Design review: an antibody Fv against the DUF3224 domain-containing protein of Jaapia argillacea

The surface that this binder covers is a patch of neighbouring strands running into an acidic loop. The strands offer a mixed face of methionine, tryptophan, asparagine, lysine and histidine; the loop adds glutamates, an aspartate and a glutamine. The target is the DUF3224 domain-containing protein from the fungus Jaapia argillacea, and the binder is an antibody Fv made of a heavy (VH) and a light (VL) variable domain. All structures and binding outcomes below are computed, not measured, so experiments could tell a different story.

Target sequence: MPSIYTSTVMNKWDEDQTIEDTPRVTPAHAIFDLPEVKGKTATELIMSHLPDGNAAYVYAETITAEDFDGKKGSFIVQGSGIWDGKEHKATGTFEVVEGSGTGELKGIKGKGFSENTPKHGYRFEVTF
Starting design, VH then VL: VH: QVQLVQSGAEVKKPGSSVKVSCKASGYNIAYYGLHWVRQAPGQGLEWMGWILLKLRYTQYNEKFKGRVTITADKSTSTAYMELSSLRSEDTAVYYCARESKDIRYWGQGTTVTVSS VL: DIQMTQSPSSLSASVGDRVTITCKASQNIDKNFAWYQQKPGKAPKSLISSATTLVSGVPSRFSGSGSGTDFTLTISSLQPEDFATYFCQQALSNPRTFGQGTKVEIK

In silico complex, binder last:
Amino acid sequence: MPSIYTSTVMNKWDEDQTIEDTPRVTPAHAIFDLPEVKGKTATELIMSHLPDGNAAYVYAETITAEDFDGKKGSFIVQGSGIWDGKEHKATGTFEVVEGSGTGELKGIKGKGFSENTPKHGYRFEVTF
Amino acid sequence: QVQLVQSGAEVKKPGSSVKVSCKASGYNIAYYGLHWVRQAPGQGLEWMGWILLKLRYTQYNEKFKGRVTITADKSTSTAYMELSSLRSEDTAVYYCARESKDIRYWGQGTTVTVSS
Amino acid sequence: DIQMTQSPSSLSASVGDRVTITCKASQNIDKNFAWYQQKPGKAPKSLISSATTLVSGVPSRFSGSGSGTDFTLTISSLQPEDFATYFCQQALSNPRTFGQGTKVEIK
Repeated sequence: MPSIYTSTVMNKWDEDQTIEDTPRVTPAHAIFDLPEVKGKTATELIMSHLPDGNAAYVYAETITAEDFDGKKGSFIVQGSGIWDGKEHKATGTFEVVEGSGTGELKGIKGKGFSENTPKHGYRFEVTF
Repeated sequence: QVQLVQSGAEVKKPGSSVKVSCKASGYNIAYYGLHWVRQAPGQGLEWMGWILLKLRYTQYNEKFKGRVTITADKSTSTAYMELSSLRSEDTAVYYCARESKDIRYWGQGTTVTVSS
Repeated sequence: DIQMTQSPSSLSASVGDRVTITCKASQNIDKNFAWYQQKPGKAPKSLISSATTLVSGVPSRFSGSGSGTDFTLTISSLQPEDFATYFCQQALSNPRTFGQGTKVEIK
């Protein structure tokens, strides 16, 4: 299955943390650019912060792209991941929500990964 | 109460550097994005970059890439913006500002004048 | 970069007037948009976040509307303290970008 890759560029991270107690659960809202697919995300996360500075999270994320393997449209992914507080890196997995595709991405399904090599990005394993 | 207090006005020669400080109180500076925005005399606002210290993330406006460095020190609750290779068009008021849902809490501004 | 174009660049108005300022984004930014007020020699002050949400402590005579590319700030009954410059800002993409400003002056 051919892979599609994009790096991520964080444009916004909105997480109100007025109490520093751990463990704690906080909602977060983020916007990422996805340069390699000429795209953006609208990301909703639930962060679980741990005393050691690590976190686990779950999220749902709308991806809008002008050039997703040559296709224009949007789709939704849902996933989870781990924030390594020592290395300052996030890794995780996600799945395409079937039926969420729009435009030329109608019918998109599959899965993907949040990885850090060469830099933080998404690797998609999807079919149309 | 969230408060951002910036360092005092600076007069600089072209080719030099300036480092503006922004001391935060009333919150943990590691947990919220801190932005730097400048305003030339009689002009609009220009975004320079931001830092989210908890995630060790910085991003700069490409216009300033290579000349701007944004850092923060959690132990002193102070952020810094350094702009190098100064030019006369860098004359502006420089603001630090904390983001919550928007860029909402602003420092008082630091006037930097670049003249020969 | 996303360009933000404000209209008008300036206007003259009297106390009690209804004032409308518009801002157009060069691409769809949904509701990733804010309005700011700035008085001479002062830092900007947030008025509206997420296009329509009134910031806590801002008088109810201020309102924002719009989504996508076209946004409006309305002051329903202009007060003496409202004479200022108003800026719009998109918050979808970095670099964050601002409109050129609208100066509201006393008639």

Residues are numbered sequentially along each chain. In the starting model, VH covers most of the site. Tyr31 and Tyr32 of its first CDR loop lie by target Gln17, Trp50 and Leu55 of the second cover Met10 and its neighbours, and Lys101 of the third pairs with target Asp14. The third CDR loop of VL lies along target Asn11 and Lys40. Each design below is compared with the parent sequence, meaning the best design so far.

1. The first replacement is phenylalanine in place of VH Gln59, at the edge of the second CDR loop, where the glutamine makes only slight contact with target Val9, Met10 and Asn11. There is reason to expect that it makes binding much weaker, so the parent sequence stands. Phe59 does rest against Val9, but the salt bridge from VH Lys101 to target Asp14 disappears, and VL Asn94 shifts its hydrogen bond from the backbone of Asn11 to that of Met10. The bulky ring possibly disturbs the fit around it.

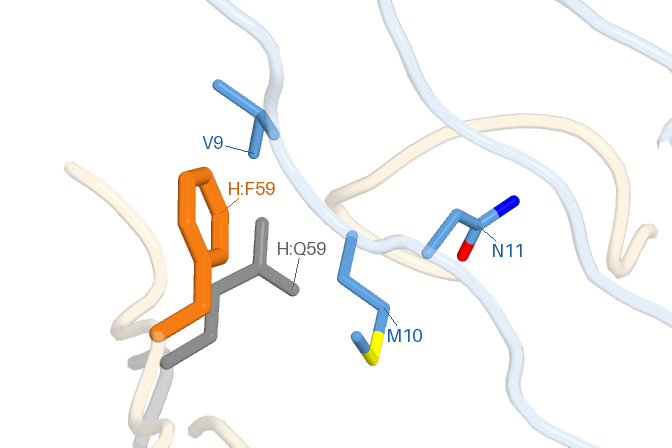
Close-up of VH phenylalanine (orange) in place of Gln59 (gray), with target Val9, Met10 and Asn11 in blue. Only one of the repeated predictions is pictured each time, with dashes for its possible hydrogen bonds; the text follows the consensus of the predictions, so the two can differ.

2. Next comes glutamine in place of VH Leu52, a second-CDR residue that lies against target Trp13. The predicted binding is roughly unchanged relative to the parent sequence, which is kept. Gln52 hardly reaches Trp13, and VH Lys54 loses its hydrogen bond to target Gln17. That these losses cost so little suggests that the leucine's contact with Trp13 contributes only modestly.

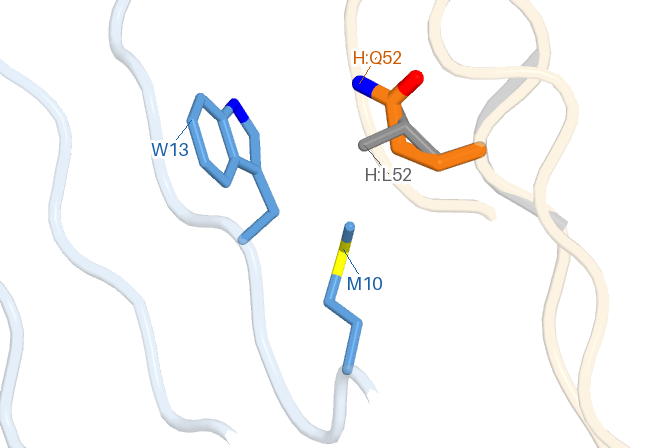
Close-up of VH glutamine in place of Leu52, with target Met10 and Trp13.

3. This design has tyrosine in place of VL Asn94, in the third CDR loop, where the asparagine side chain hydrogen-bonds to the backbone of target Asn11 and lies against that residue. Taken alone, the replacement may well bind the target far less tightly than the parent sequence, which remains in place. Tyr94 keeps both contacts, and VH Tyr31 gains a hydrogen bond to target Glu20. Elsewhere, however, VH Trp50 leaves Lys12, VL Leu92 leaves Ile31, and the Lys101–Asp14 salt bridge is lost. A likely reason is size: the larger side chain may crowd a close-fitting spot.

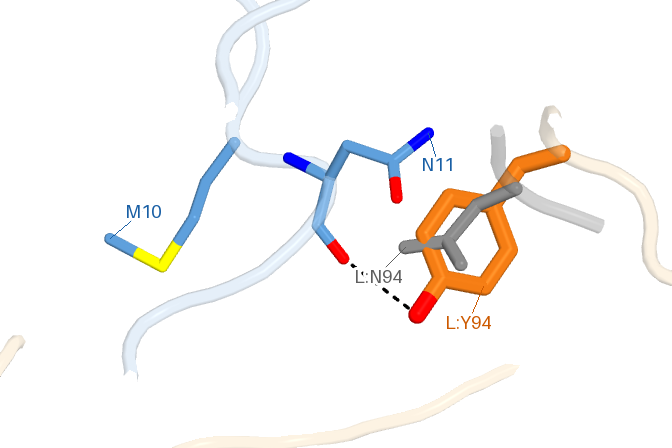
Close-up of VL tyrosine in place of Asn94, with target Met10 and Asn11.

4. Here glutamate stands in place of VH Tyr31, a first-CDR residue whose ring rests on target Gln17 and Glu20. Evaluated for its predicted effect on binding, the replacement gets a neutral call, and the parent sequence carries on. Glu31 hydrogen-bonds to Gln17 but no longer covers Glu20, and VH Lys54 gives up its own bond to Gln17. The new bond may be offset by placing a negative charge near an acidic residue.

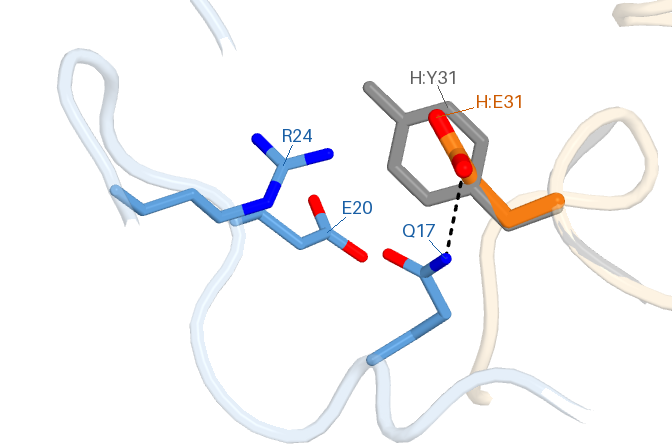
Close-up of VH glutamate in place of Tyr31, with target Gln17, Glu20 and Arg24.

5. The same Tyr31, still resting on Gln17 and Glu20 in the parent sequence, is now exchanged for arginine. It seems that this replacement is inconsequential for predicted binding, and it is not carried forward. Arg31 forms a salt bridge with target Glu20 and a hydrogen bond to the backbone of Gln17. Why these additions bring no predicted gain is not clear from the contacts; a matching charge is evidently not enough by itself in this model.

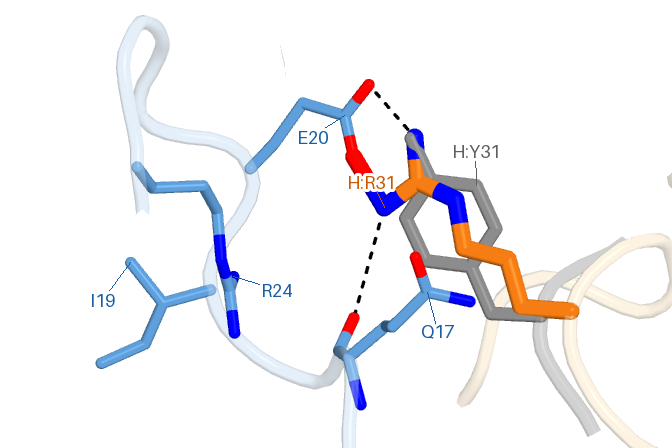
Close-up of VH arginine in place of Tyr31, with target Gln17, Ile19, Glu20 and Arg24.

6. Attention returns to VL, with proline in place of Ser93, whose side chain hydrogen-bonds to target Lys40. According to the prediction, this design binds the target worse than the parent sequence, which is retained. Pro93 only grazes Asn11 and Asp33, and neighbouring VL Asn94 now bonds to the side chain of Asn11 instead of its backbone. Proline has no hydroxyl with which to replace the lost bond to Lys40, which probably accounts for part of the decline.

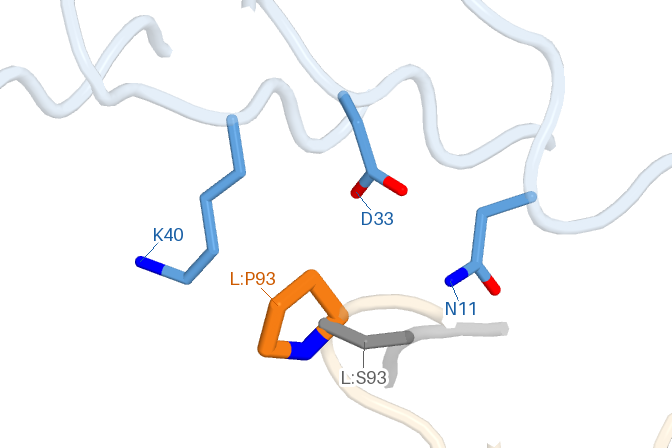
Close-up of VL proline in place of Ser93, with target Asn11, Asp33 and Lys40.

7. Two replacements are made together: threonine in place of VH Leu52, which lies against target Trp13, and asparagine in place of VL Gln27, which makes marginal contact with Lys40. There is reason to expect that the pair makes binding weaker, and neither change is kept. Thr52 leaves Trp13 for a slight touch on Met10, Asn27 has no steady contact, and the Lys101–Asp14 salt bridge is gone. The shorter threonine may leave Trp13 less well covered, but the two effects cannot be separated.

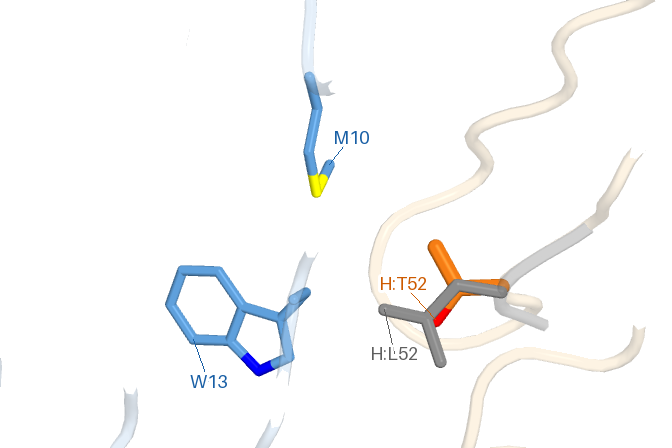
Close-up of VH threonine in place of Leu52, with target Met10 and Trp13.

8. Asparagine now takes the place of VH Tyr31, which still rests on target Gln17 and Glu20. Predicted binding is improved relative to the parent sequence, so Asn31 is carried forward into a new parent. Its backbone hydrogen-bonds to Gln17, its side chain bonds to Glu20, and it still lies against Gln17. A small, uncharged polar residue probably suits this polar spot, since it can bond there without adding charge or bulk.

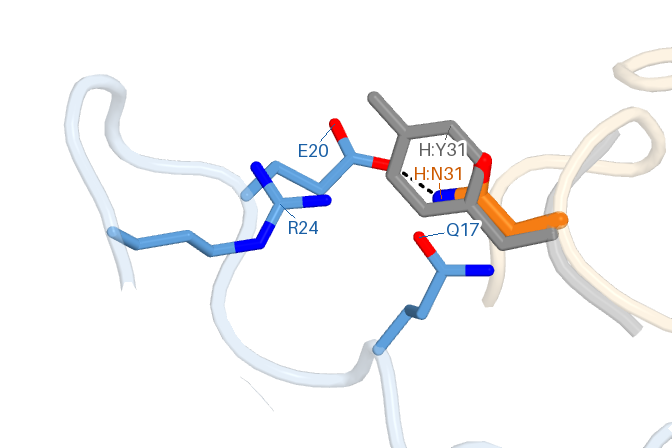
Close-up of VH asparagine in place of Tyr31, with target Gln17, Glu20 and Arg24.

9. This design pairs aspartate in place of VH Tyr32 with asparagine in place of VH Lys101. In the current parent, Tyr32 lies on target Gln17 and hydrogen-bonds to Asp16 and to the backbone of Gln17 and Thr18; Lys101 has its salt bridge to Asp14 and a backbone bond to Lys12. Together the replacements may well bind far less tightly than the parent sequence, which is unchanged. Asp32 scarcely meets Glu15 and Gln17, while Asn101 keeps only backbone bonds, to Lys12 and Asp14. VH Lys54 trades its bond to Gln17 for a salt bridge with Glu15. Adding negative charge and removing positive charge beside an acidic loop is a plausible cause, though the shares are unknown.

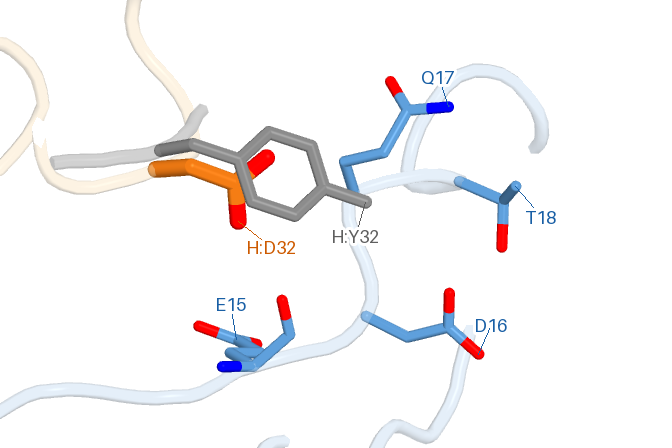
Close-up of VH aspartate in place of Tyr32, with target Glu15, Asp16, Gln17 and Thr18.

10. Phenylalanine replaces VH Ile29, a first-CDR residue with no steady contact with the target. Evaluated for its predicted effect on binding, the replacement gets an unfavorable call, and Ile29 stays. Phe29 does not reach the target either. VH Arg56 gains a hydrogen bond to target His88, while the Lys101–Asp14 salt bridge is lost. The larger ring may disturb the loop from within, but the contacts do not settle the matter.

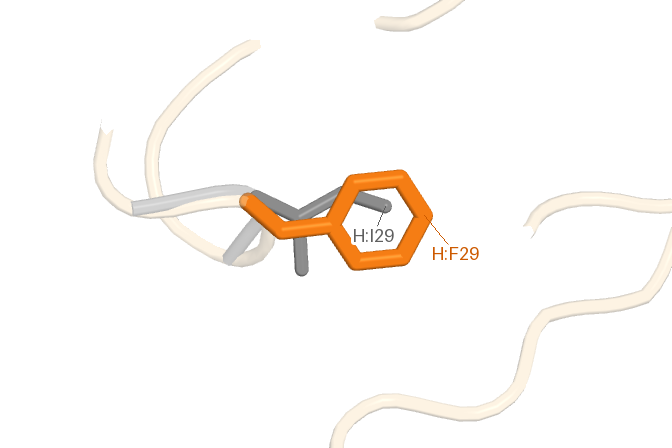
Close-up of VH phenylalanine in place of Ile29, with no target residue near enough to be drawn.

11. Two replacements come together again: phenylalanine in place of VH Leu55, which lies against target Met10, Trp13 and Trp83, and tyrosine in place of VL Asn32, which only brushes Ile31. It seems that the pair is favorable to predicted binding, and both are carried forward. Phe55 covers the same three residues. Tyr32 of VL now lies over Lys12, His29 and Ile31 and hydrogen-bonds to His29, while VH Glu99 pairs with Lys12 and VH Lys54 with Glu15. Added aromatic surface may help, but the pair does not show which replacement matters more.

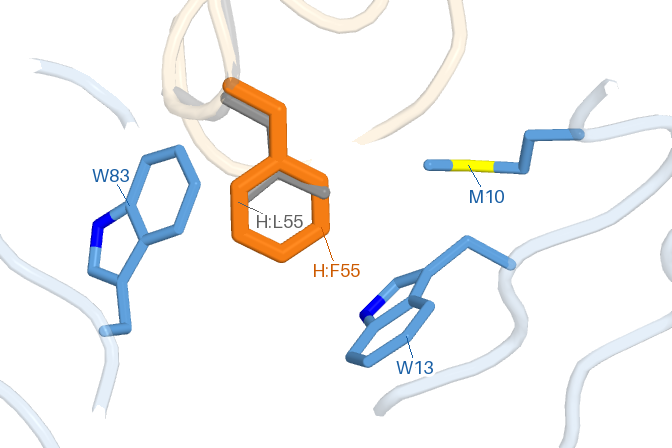
Close-up of VH phenylalanine in place of Leu55, with target Met10, Trp13 and Trp83.

12. Both replacements here fall on residues brought in earlier: arginine in place of VH Asn31, which bonds to target Gln17 and Glu20, and aspartate in place of VL Tyr32, which covers Lys12, His29 and Ile31. According to the prediction, this design binds the target worse than the parent sequence, which keeps both residues. Arg31 retains its Gln17 contacts but sits near target Arg24, a like charge. Asp32 makes only faint contact, and VH Asn28 loses its contacts with Glu20. The smaller aspartate cannot offer the tyrosine's aromatic cover, which may be part of the reason.

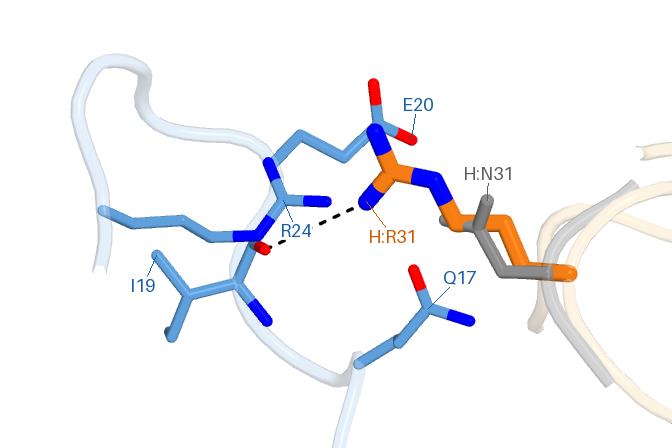
Close-up of VH arginine in place of Asn31, with target Gln17, Ile19, Glu20 and Arg24.

13. In the second CDR loop of VH, lysine takes the place of Arg56, which lies against target His88, and threonine that of Tyr57, which rests on Met10 and hydrogen-bonds to its backbone. There is reason to expect that the pair makes binding neither stronger nor weaker, and the parent sequence is kept. Lys56 still covers His88, Thr57 nearly loses Met10, and VH Lys54 bonds to Gln17. The tyrosine's contacts may therefore be less critical than they look, unless the other changes compensate.

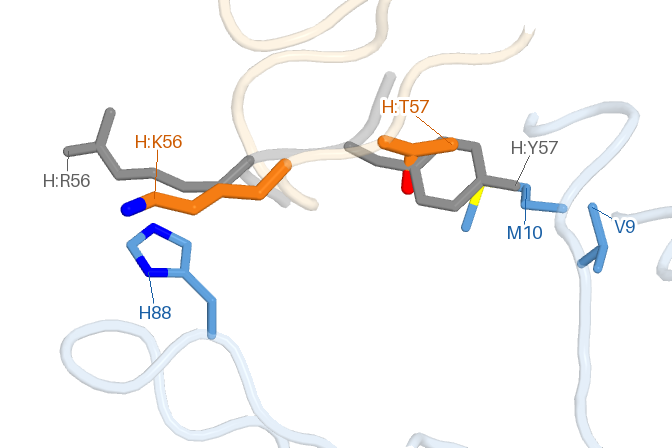
Close-up of VH threonine in place of Tyr57 and lysine in place of Arg56, with target Val9, Met10 and His88.

14. Tyrosine replaces VH Ser100, a third-CDR residue that makes slight contact with target Asp14. The predicted binding is improved relative to the parent sequence, and Tyr100 is carried forward. It lies across Asp14, Glu15 and Asp16, and VH Asn31 gains a further hydrogen bond to Gln17. The likely reason is reach: a large side chain covers loop surface that serine leaves open, without adding negative charge.

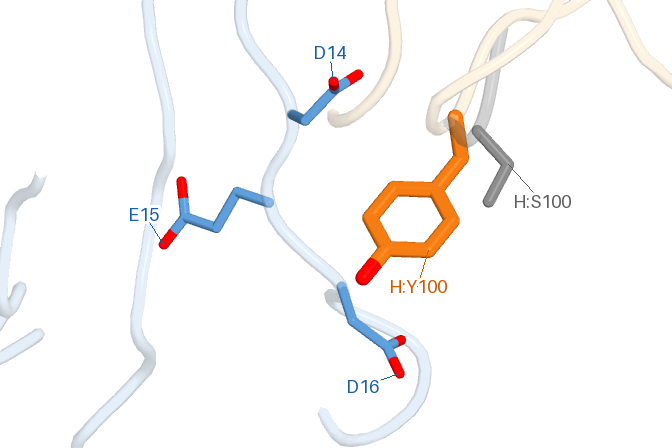
Close-up of VH tyrosine in place of Ser100, with target Asp14, Glu15 and Asp16.

15. This design combines isoleucine in place of VH Leu52, which lies against target Trp13, with lysine in place of VL Leu92, which rests on Ile31 and Lys40 and makes a backbone hydrogen bond to Asn11. Together they may well bind the target less tightly than the parent sequence, which stands. Ile52 still meets Trp13, but Lys92 keeps only Lys40, losing Ile31 and the bond to Asn11. VH Tyr100 also moves off Asp14 while bonding to Asp16. Setting a positive lysine against another is a plausible drawback, though the pair leaves each share uncertain.

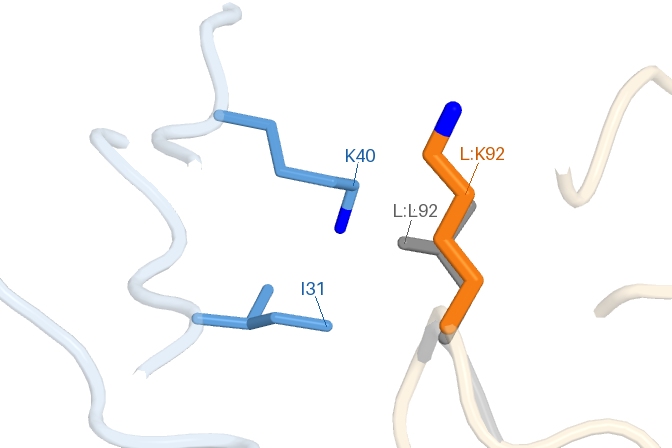
Close-up of VL lysine in place of Leu92, with target Ile31 and Lys40.

The overall best is therefore the parent sequence with Asn31, Phe55 and Tyr100 in VH and Tyr32 in VL. It is predicted to bind far better than the starting design.

Best design, VH then VL: VH: QVQLVQSGAEVKKPGSSVKVSCKASGYNIANYGLHWVRQAPGQGLEWMGWILLKFRYTQYNEKFKGRVTITADKSTSTAYMELSSLRSEDTAVYYCAREYKDIRYWGQGTTVTVSS VL: DIQMTQSPSSLSASVGDRVTITCKASQNIDKYFAWYQQKPGKAPKSLISSATTLVSGVPSRFSGSGSGTDFTLTISSLQPEDFATYFCQQALSNPRTFGQGTKVEIK

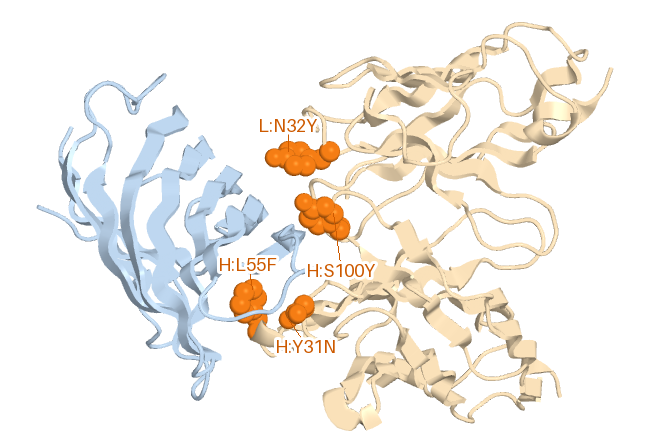
The whole complex, with the target in pale blue, the binder in pale orange and the side chains that differ from the start as orange spheres.

What this target wants, as far as the predictions favor anything, is a binder that fits its strands closely and meets its acidic loop with polar or aromatic groups. At VH 31, facing Gln17 and Glu20, small polar asparagine is favored over tyrosine; glutamate and arginine bring no gain over that tyrosine. At VH 100, a large aromatic that spreads over Asp14 to Asp16 is favored over serine.

On the strands, VH Trp50 and Phe55 cover Met10 and the tryptophans, and VL Tyr32 covers Lys12, His29 and Ile31. Phe55 and Tyr32 arrived together, so their separate worth is open. VH 52 tolerates glutamine, while its threonine and isoleucine versions were tested only in weaker pairs. VH 56 and 57 tolerate lysine and threonine as a pair.

The VL third loop calls for restraint. Predictions favor keeping Asn94 rather than a bulky tyrosine, and Ser93, which can bond to Lys40, rather than proline. Leu92 is best left greasy, with the caution that lysine there was tested only alongside another change.

Also to be avoided are phenylalanine at VH 59 or VH 29 and, more tentatively, the joint loss of VH Tyr32 and Lys101 beside the acidic loop. The Lys101–Asp14 salt bridge vanishes in several weaker designs, yet the best design lacks it too, so it looks helpful at most, not essential.